# Editing a minibinder against a guanylate cyclase domain-containing protein

The target is a guanylate cyclase domain-containing protein from Flavobacteriaceae.

Target sequence: MNDISKIVELVEDYLLGDNSFPVRIREKREIKQDEFEILKKGIEKLCDYYKEEDFIPKRIALCFVDISNFFFVPNLSYSESEIERFEDYGIALSELGNKLFSKQSIR

Starting binder: ETLAAEYDRRIDEKMRQVGGDPGAYAALREFIREHFVEPREEYLQLARDLLAAGDTVSISRVGARLAAIRRRHGLPPREFRALFKAIRELYKVQ

Computed backbone of the complex, before any changes:
């Protein structure tokens, strides 16, 4: 397999695909808490796997460019609690992206 | 259309409606532009560089680019959330 390849696809599907969380927010579609927890655990596995690696698929790097921005809703069609929940998701994902890419520069 | 540009227009409209202090308004626009719009351009350039790269990229180089953008003045997400909430309350008054 390989399990890491499936995790890469899962993360990309939730963050860049046509059914991704950023697209859902723009289309006023539902994001379930358990879906976010699955994504979060997937990213945590990426952090563990890539901890000793030098290179990562560029599509994963693309997921984390300015990720929190996509979770700040541009309109107010969601309830206040949903808006705050999505903002929490964006913050958590930004922190996970920082962890994934936090390797010291090689000197 | 960027998120910051959408909020900028809405802030403009709100201030005209209530006759707000032009100086306070200009300072708010400049704050949003500096902390939201300018870091966005740096993020977009990183995305363009990644699209032009091969199928894999250096973790340390991407990390260094992201850290440099944050150090340069990306508003931390939690502080931006507080600003975002304040802007939402302005719109809810209408």
């Amino acid at each position: 397999m390989n399990d890491i390849s499936k995790i890469v696809e899962l993360v990309e599907d939730y963050l860049l695909g046509d059914n991704s969380f950023p697209v859902r927010i723009r289309e006023k579609r539902e994001i379930k808490q358990d879906e976010f927890e699955i994504l979060k655990k997937g990213i945590e596995k990426l952090c563990d796997y890539y901890k000793e690696e030098d290179f990562i698929p560029k599509r994963i790097a693309l997921c984390f460019v300015d990720i929190s921005n996509f979770f700040f809703v541009p309109n107010l069609s969601y309830s206040e609690s949903e808006i705050e929940r999505f903002e929490d998701y964006g913050i958590a994902l930004s922190e996970l992206g920082n962890k994934l890419f936090s390797k010291q520069s090689i000197r | 259309e960027t998120l910051a540009a959408e909020y900028d227009r809405r802030i403009d409209e709100k201030m005209r409606q209530v006759g707000g202090d032009p100086g306070a308004y200009a300072a708010l626009r400049e704050f949003i532009r500096e902390h939201f719009v300018e870091p966005r351009e740096e993020y977009l350039q990183l995305a363009r560089d990644l699209l032009a790269a091969g199928d894999t990229v250096s973790i340390s180089r991407v990390g260094a680019r992201l850290a440099a953008i944050r150090r340069r003045h990306g508003l931390p997400p939690r502080e931006f959330r507080a600003l975002f909430k304040a802007i939402r309350e302005l719109y809810k008054v209408q």

All structures and edit effects here are inferred from computed predictions, not measured.

## Round 1

Is F to T at position 36 a downgrade from the starting binder? No, it is essentially a lateral move in the prediction. In binder helix 2, F36 rests against target N69, while the smaller T finds no steady partner, so that contact seems dispensable. The start remains the running best.

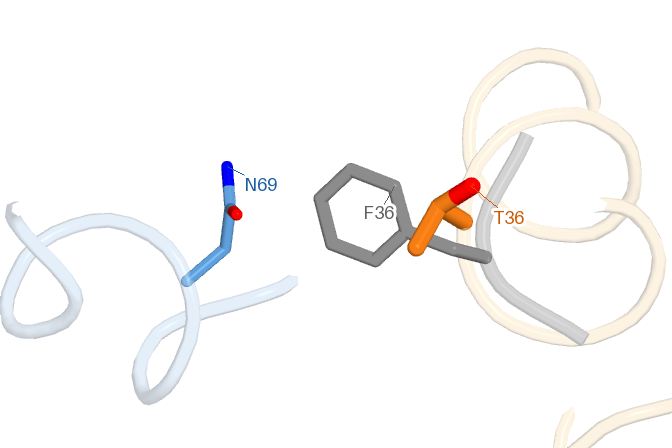
F to T at position 36 near target N69, with the old side chain gray, the new orange and target residues blue. These views use one predicted model apiece and draw its polar contacts as dashes; some don't hold up in repeat predictions, and the text doesn't count them.

## Round 2

Do F to I at position 36 and F to Y at position 84 affect binding? They seem to: predicted binding improves, and both carry forward. Binder I36 loses target N69. In helix 4, binder Y84 keeps the ring contact with target F72 and adds a hydrogen bond to N69. Its hydroxyl may help, but neither edit is isolated here.

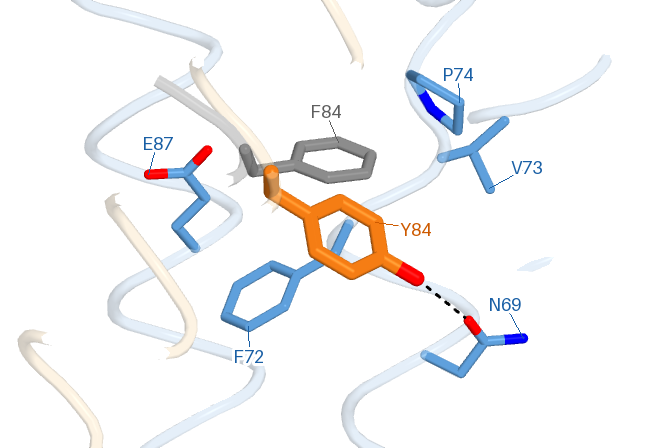
F to Y at position 84, with target N69, F72 and E87.

## Round 3

What is the verdict on Y to R at position 91: tighter, looser or the same? Looser, as modelled. In binder helix 4, Y91 lies against target loop residues P74 and N75. R hydrogen-bonds to the P74 backbone but loses N75, suggesting that a flat ring suits this loop better. Y91 stays.

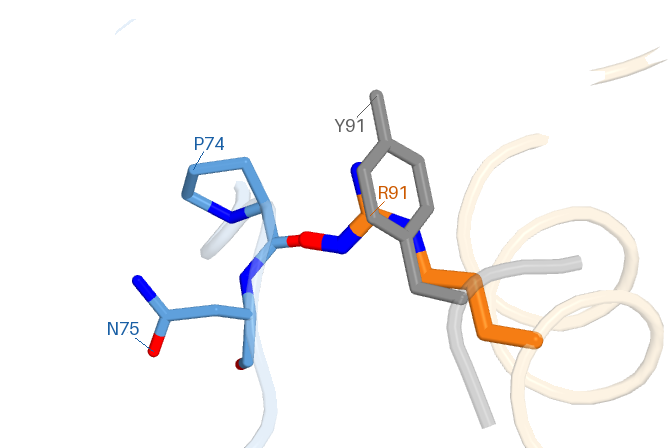
Y to R at position 91, beside target P74 and N75.

## Round 4

Does binding survive L to F at position 50 and R to M at position 81 intact? No, predicted binding weakens sharply, and both are dropped. Binder F50, in helix 2, adds target V65 to A61 and L62. Uncharged M81, in helix 4, loses salt bridges to target E87 and D88, and contacts shift elsewhere. Either added bulk or lost charge could be responsible.

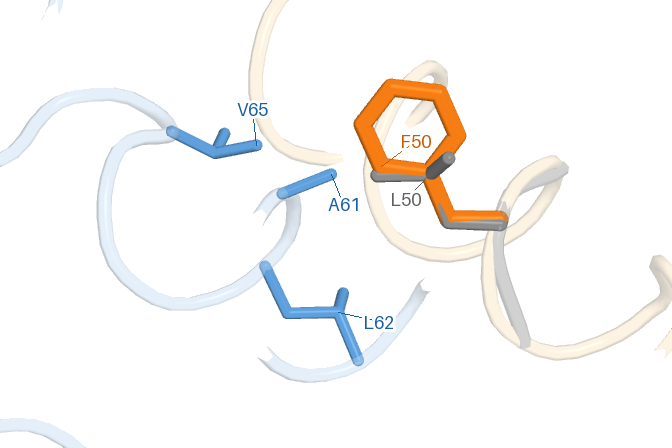
L to F at position 50, with target A61, L62 and V65.

## Round 5

Does Y to K at position 43 make a stronger binder than the running best? No, it is predicted to be equivalent. This helix 2 position still touches target V65 and D66, and K adds a salt bridge to D66 without evident benefit. Y43 stays.

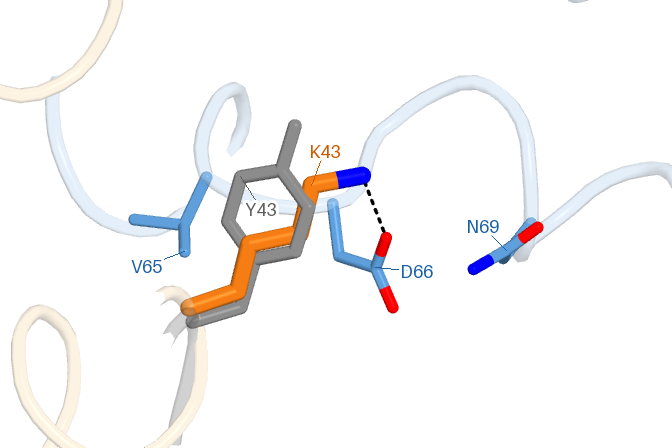
Y to K at position 43, near target V65, D66 and N69.

## Round 6

Should M to R at position 15 with A to L at position 53 count as a downgrade? No, the computed result is a lateral move, and neither is kept. Binder position 15, in helix 1, has no steady target partner either way. Loop position 53 holds target K58 through its backbone, which L can also do.

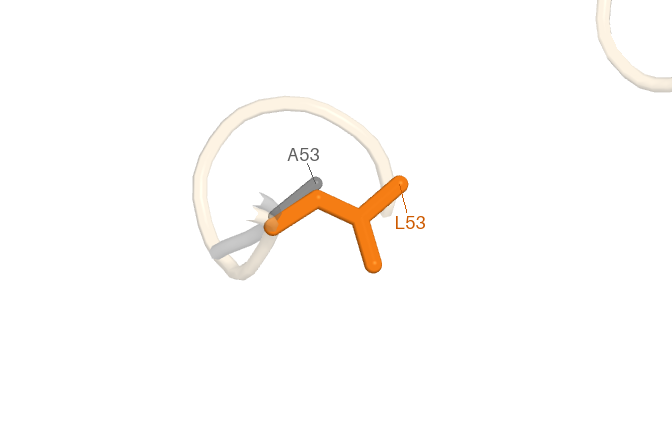
A to L at position 53, with no target residue close enough to draw.

## Round 7

Does L to D at position 50 affect binding? It seems to: predicted binding weakens greatly. Binder L50 nestles against target A61 and L62, whereas the variant cannot be placed reliably on the target. Burying a charge against this nonpolar patch is probably costly. L50 stays.

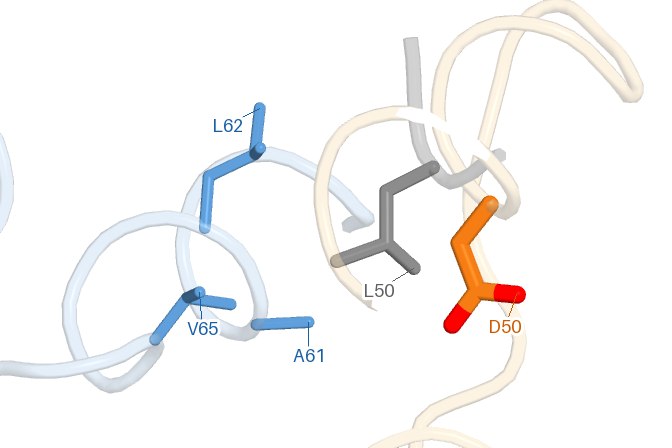
L to D at position 50, laid onto the earlier pose beside target A61, L62 and V65.

## Round 8

With Y to R at position 7 and D to L at position 55, is binding tighter, looser or the same? Much looser, by prediction, so both are discarded. Binder Y7, in helix 1, has no steady target contact, while loop residue D55 pairs backbones with target K58. The variant has no dependable bound arrangement, so contacts cannot tell which edit is responsible.

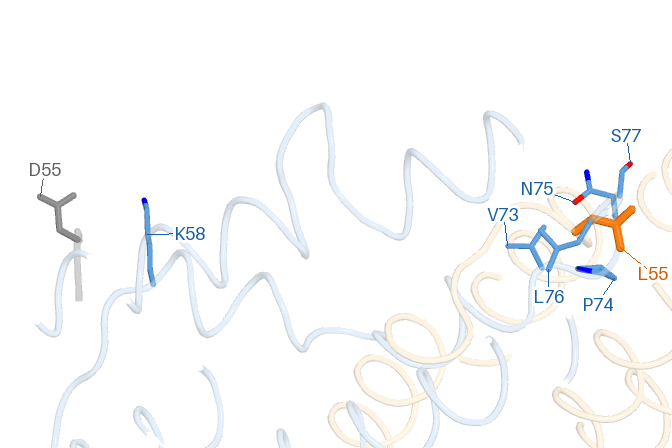
D to L at position 55, laid onto the earlier pose, with target K58 and V73 through S77.

## Round 9

Does binding survive I to F at position 59 and Y to F at position 84? Yes, it is modelled as intact, though neither edit is kept. Binder F59, in helix 3, retains target Y50, I56, F101 and the backbone bond to D54, so another hydrophobic residue apparently fits. Binder F84 loses the hydrogen bond to target N69 but touches E87 and I91 alongside F72.

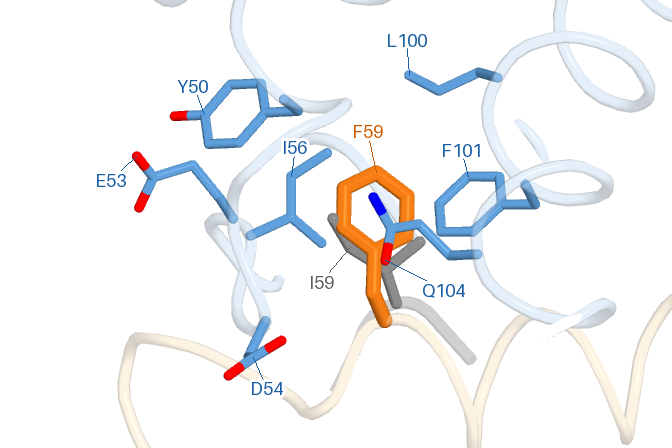
I to F at position 59, among target Y50, I56, L100 and F101.

## Round 10

Is the variant with I to N at position 59 a stronger binder? No, it is predicted to be weaker. Binder N59 keeps target F101 and the backbone bond to D54, but loses Y50, E53, F55 and I56. A polar amide probably fills this largely hydrophobic site poorly. I59 stays.

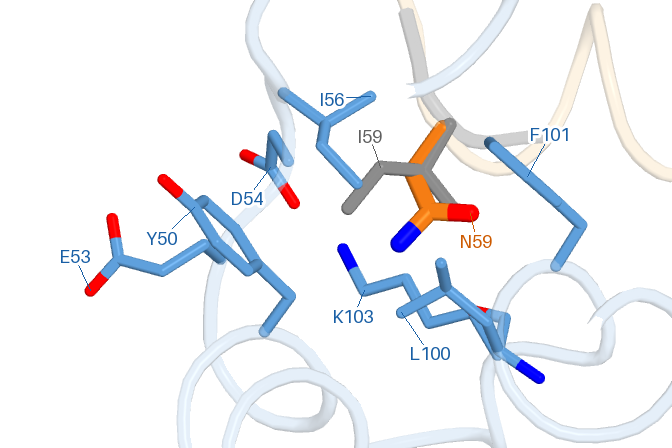
I to N at position 59, among target Y50, D54, I56 and F101.

## Round 11

Is F to Q at position 80 a downgrade from the running best? No, it is a predicted upgrade and carries forward. In binder helix 4, F80 leans on target F72, while Q80 meets target I91. The slimmer, flexible side chain may fit more comfortably, though the contact swap alone does not explain the gain.

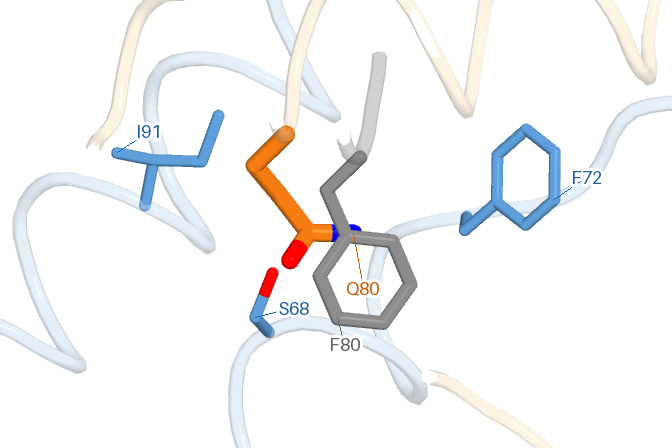
F to Q at position 80, with target S68, F72 and I91.

## Round 12

Do V to A at position 57 and S to W at position 60 affect binding? They don't appear to in the prediction, and neither is kept. In the binder's strand, A57 preserves the backbone pairing with target I56 and the contact with K58. Binder position 60, in helix 3, merely grazes target K103 before and Q104 after.

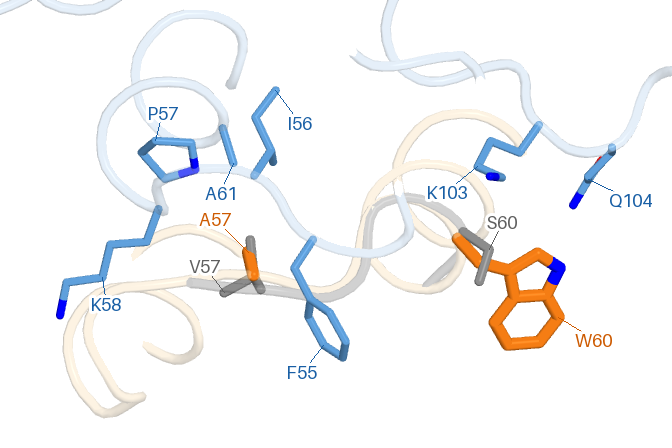
V to A at position 57 and S to W at position 60, with target I56, K58, K103 and Q104.

## Round 13

What is the verdict on Y to F at position 84: tighter, looser or the same? The same, as computed. Removing the binder's hydroxyl removes hydrogen bonds to target S68 and N69, but the ring still meets F72, E87 and I91. Those bonds seem optional in this background. Y84 stays.

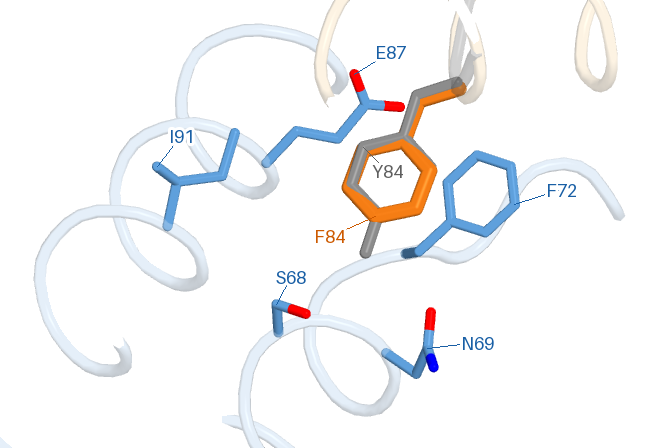
Y to F at position 84, with target S68, N69, F72, E87 and I91.

## Round 14

Does binding survive S to A at position 60? Yes, it is expected to remain intact. Binder S60 only brushes target K103, and A60 brushes K103 and S105, as suits a tolerant position at the rim. S60 stays.

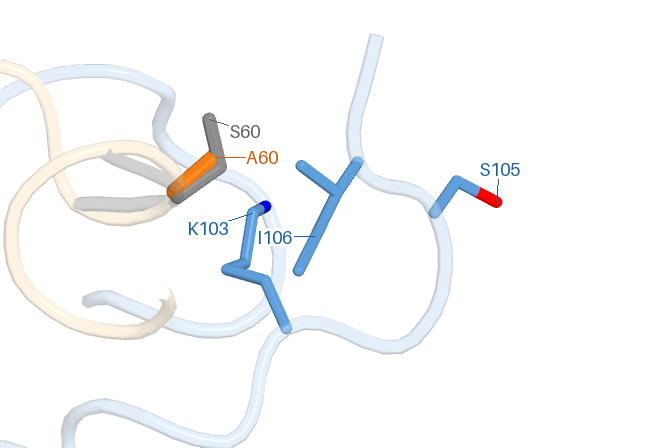
S to A at position 60, near target K103, S105 and I106.

## Round 15

Does I to F at position 36 give a stronger binder than the running best? Yes, stronger by prediction, so the starting residue returns. Binder I36 hardly reaches target N69, whereas F36 meets target F72. Binder R40 gains a salt bridge to target D66, while binder K92 loses one to target E80. Since F36 shows no advantage in round 1, its value may depend on the changes at binder positions 80 and 84.

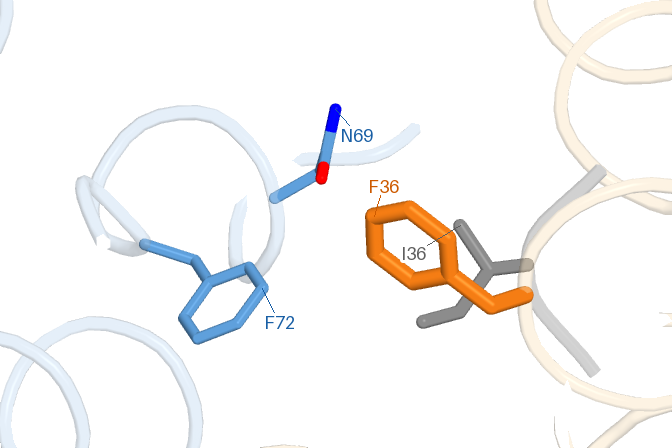
I to F at position 36, beside target N69 and F72.

## Round 16

Should Y to N at position 43 be considered a downgrade? No, it is modelled as a lateral move. Binder N43 maintains contact with target V65 and D66 and hydrogen-bonds to D66, so a ring seems unnecessary. Y43 stays.

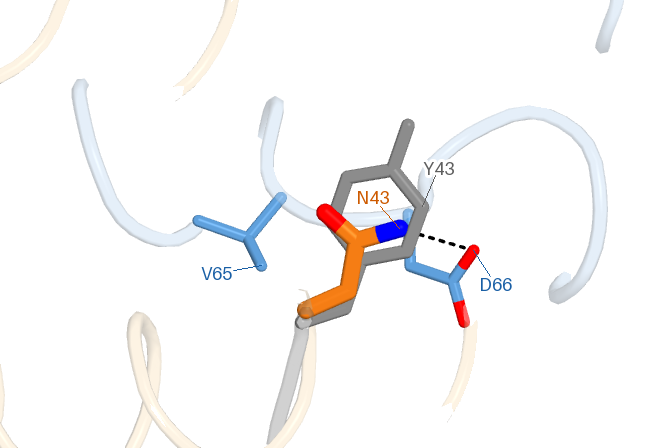
Y to N at position 43, beside target V65 and D66.

## Round 17

Does R to V at position 81 affect binding? It seems to: computed binding weakens sharply. Binder V81 touches target F72, E87 and I91 but cannot replace the salt bridge to D88. Binder F36, Q80 and Y84 also lose contacts. Together with round 4, this suggests a need for a long, positive side chain. R81 stays.

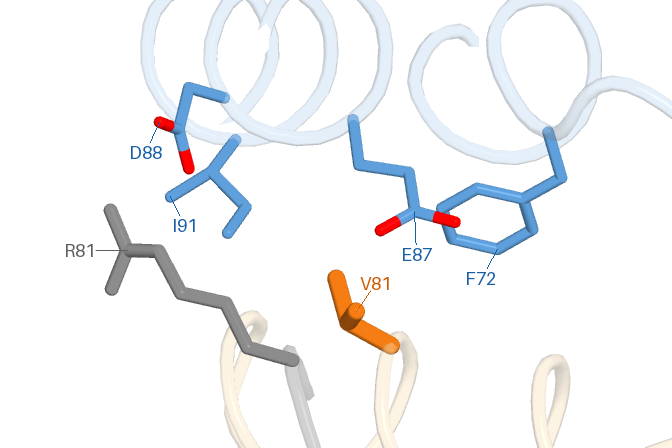
R to V at position 81, with target F72, E87, D88 and I91.

## Round 18

Is binding tighter, looser or the same with Y to H at position 43? The same, in the prediction. Binder H43 keeps target V65 and D66 and hydrogen-bonds to the latter, while binder R40 loses its salt bridge there. The changes may offset each other. Y43 stays.

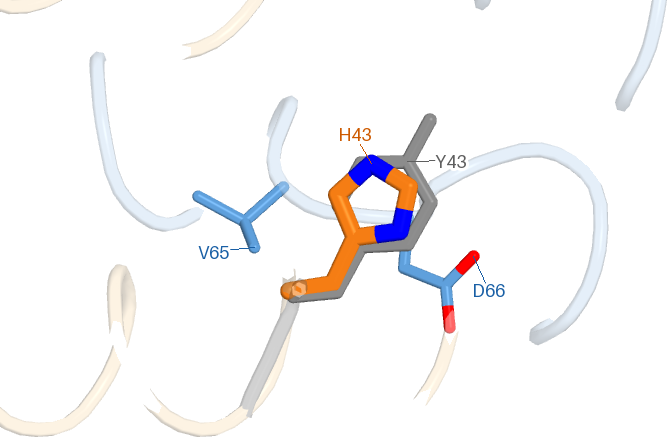
Y to H at position 43, beside target V65 and D66.

## Round 19

Does binding survive T to L at position 56? Yes, predicted binding is intact. This binder strand residue shifts its contact from target I56 to P57, while binder V57 picks up target I56, perhaps compensating. T56 stays.

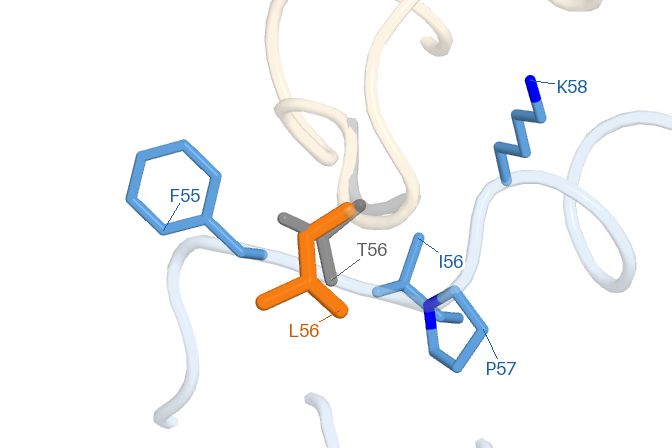
T to L at position 56, with target F55, I56, P57 and K58.

## What the predictions favor

The overall best is the round 15 design, predicted to bind far better than the start. Its net edits are F to Q at position 80 and F to Y at position 84.

Final binder: ETLAAEYDRRIDEKMRQVGGDPGAYAALREFIREHFVEPREEYLQLARDLLAAGDTVSISRVGARLAAIRRRHGLPPREQRALYKAIRELYKVQ

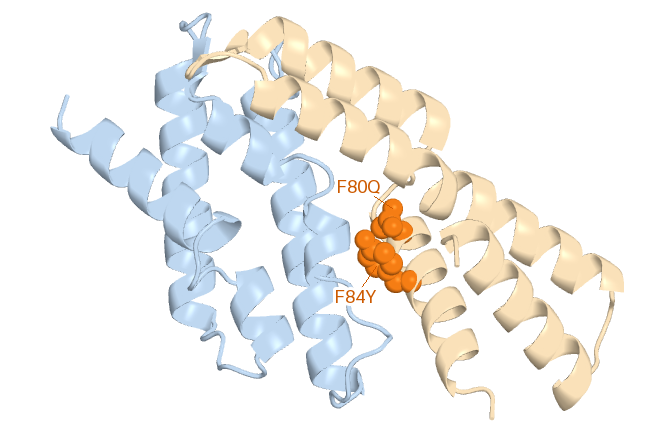
The final complex, with the target pale blue, the binder pale orange and side chains that differ from the start as orange spheres.

The predictions favor hydrophobic binder residues at two sites: L50 against target A61 and L62, and I59, or possibly F, against target Y50, I56 and F101. Between them, the binder's backbone pairs with the target's, and the side chains at binder positions 56 and 57 allow some variation.

In binder helix 4, they favor positive R81 facing target D88, Q over F at position 80, and aromatic Y91 against target P74 and N75. Either Y or F serves at position 84. With Q80 and Y84 present, they prefer binder F36 against target F72. Binder positions 43 and 60 tolerate every replacement tried.

The edits to avoid, by these predictions, put a negative charge at binder position 50 or a small polar residue at 59, or remove the positive charge at 81 or the ring at 91.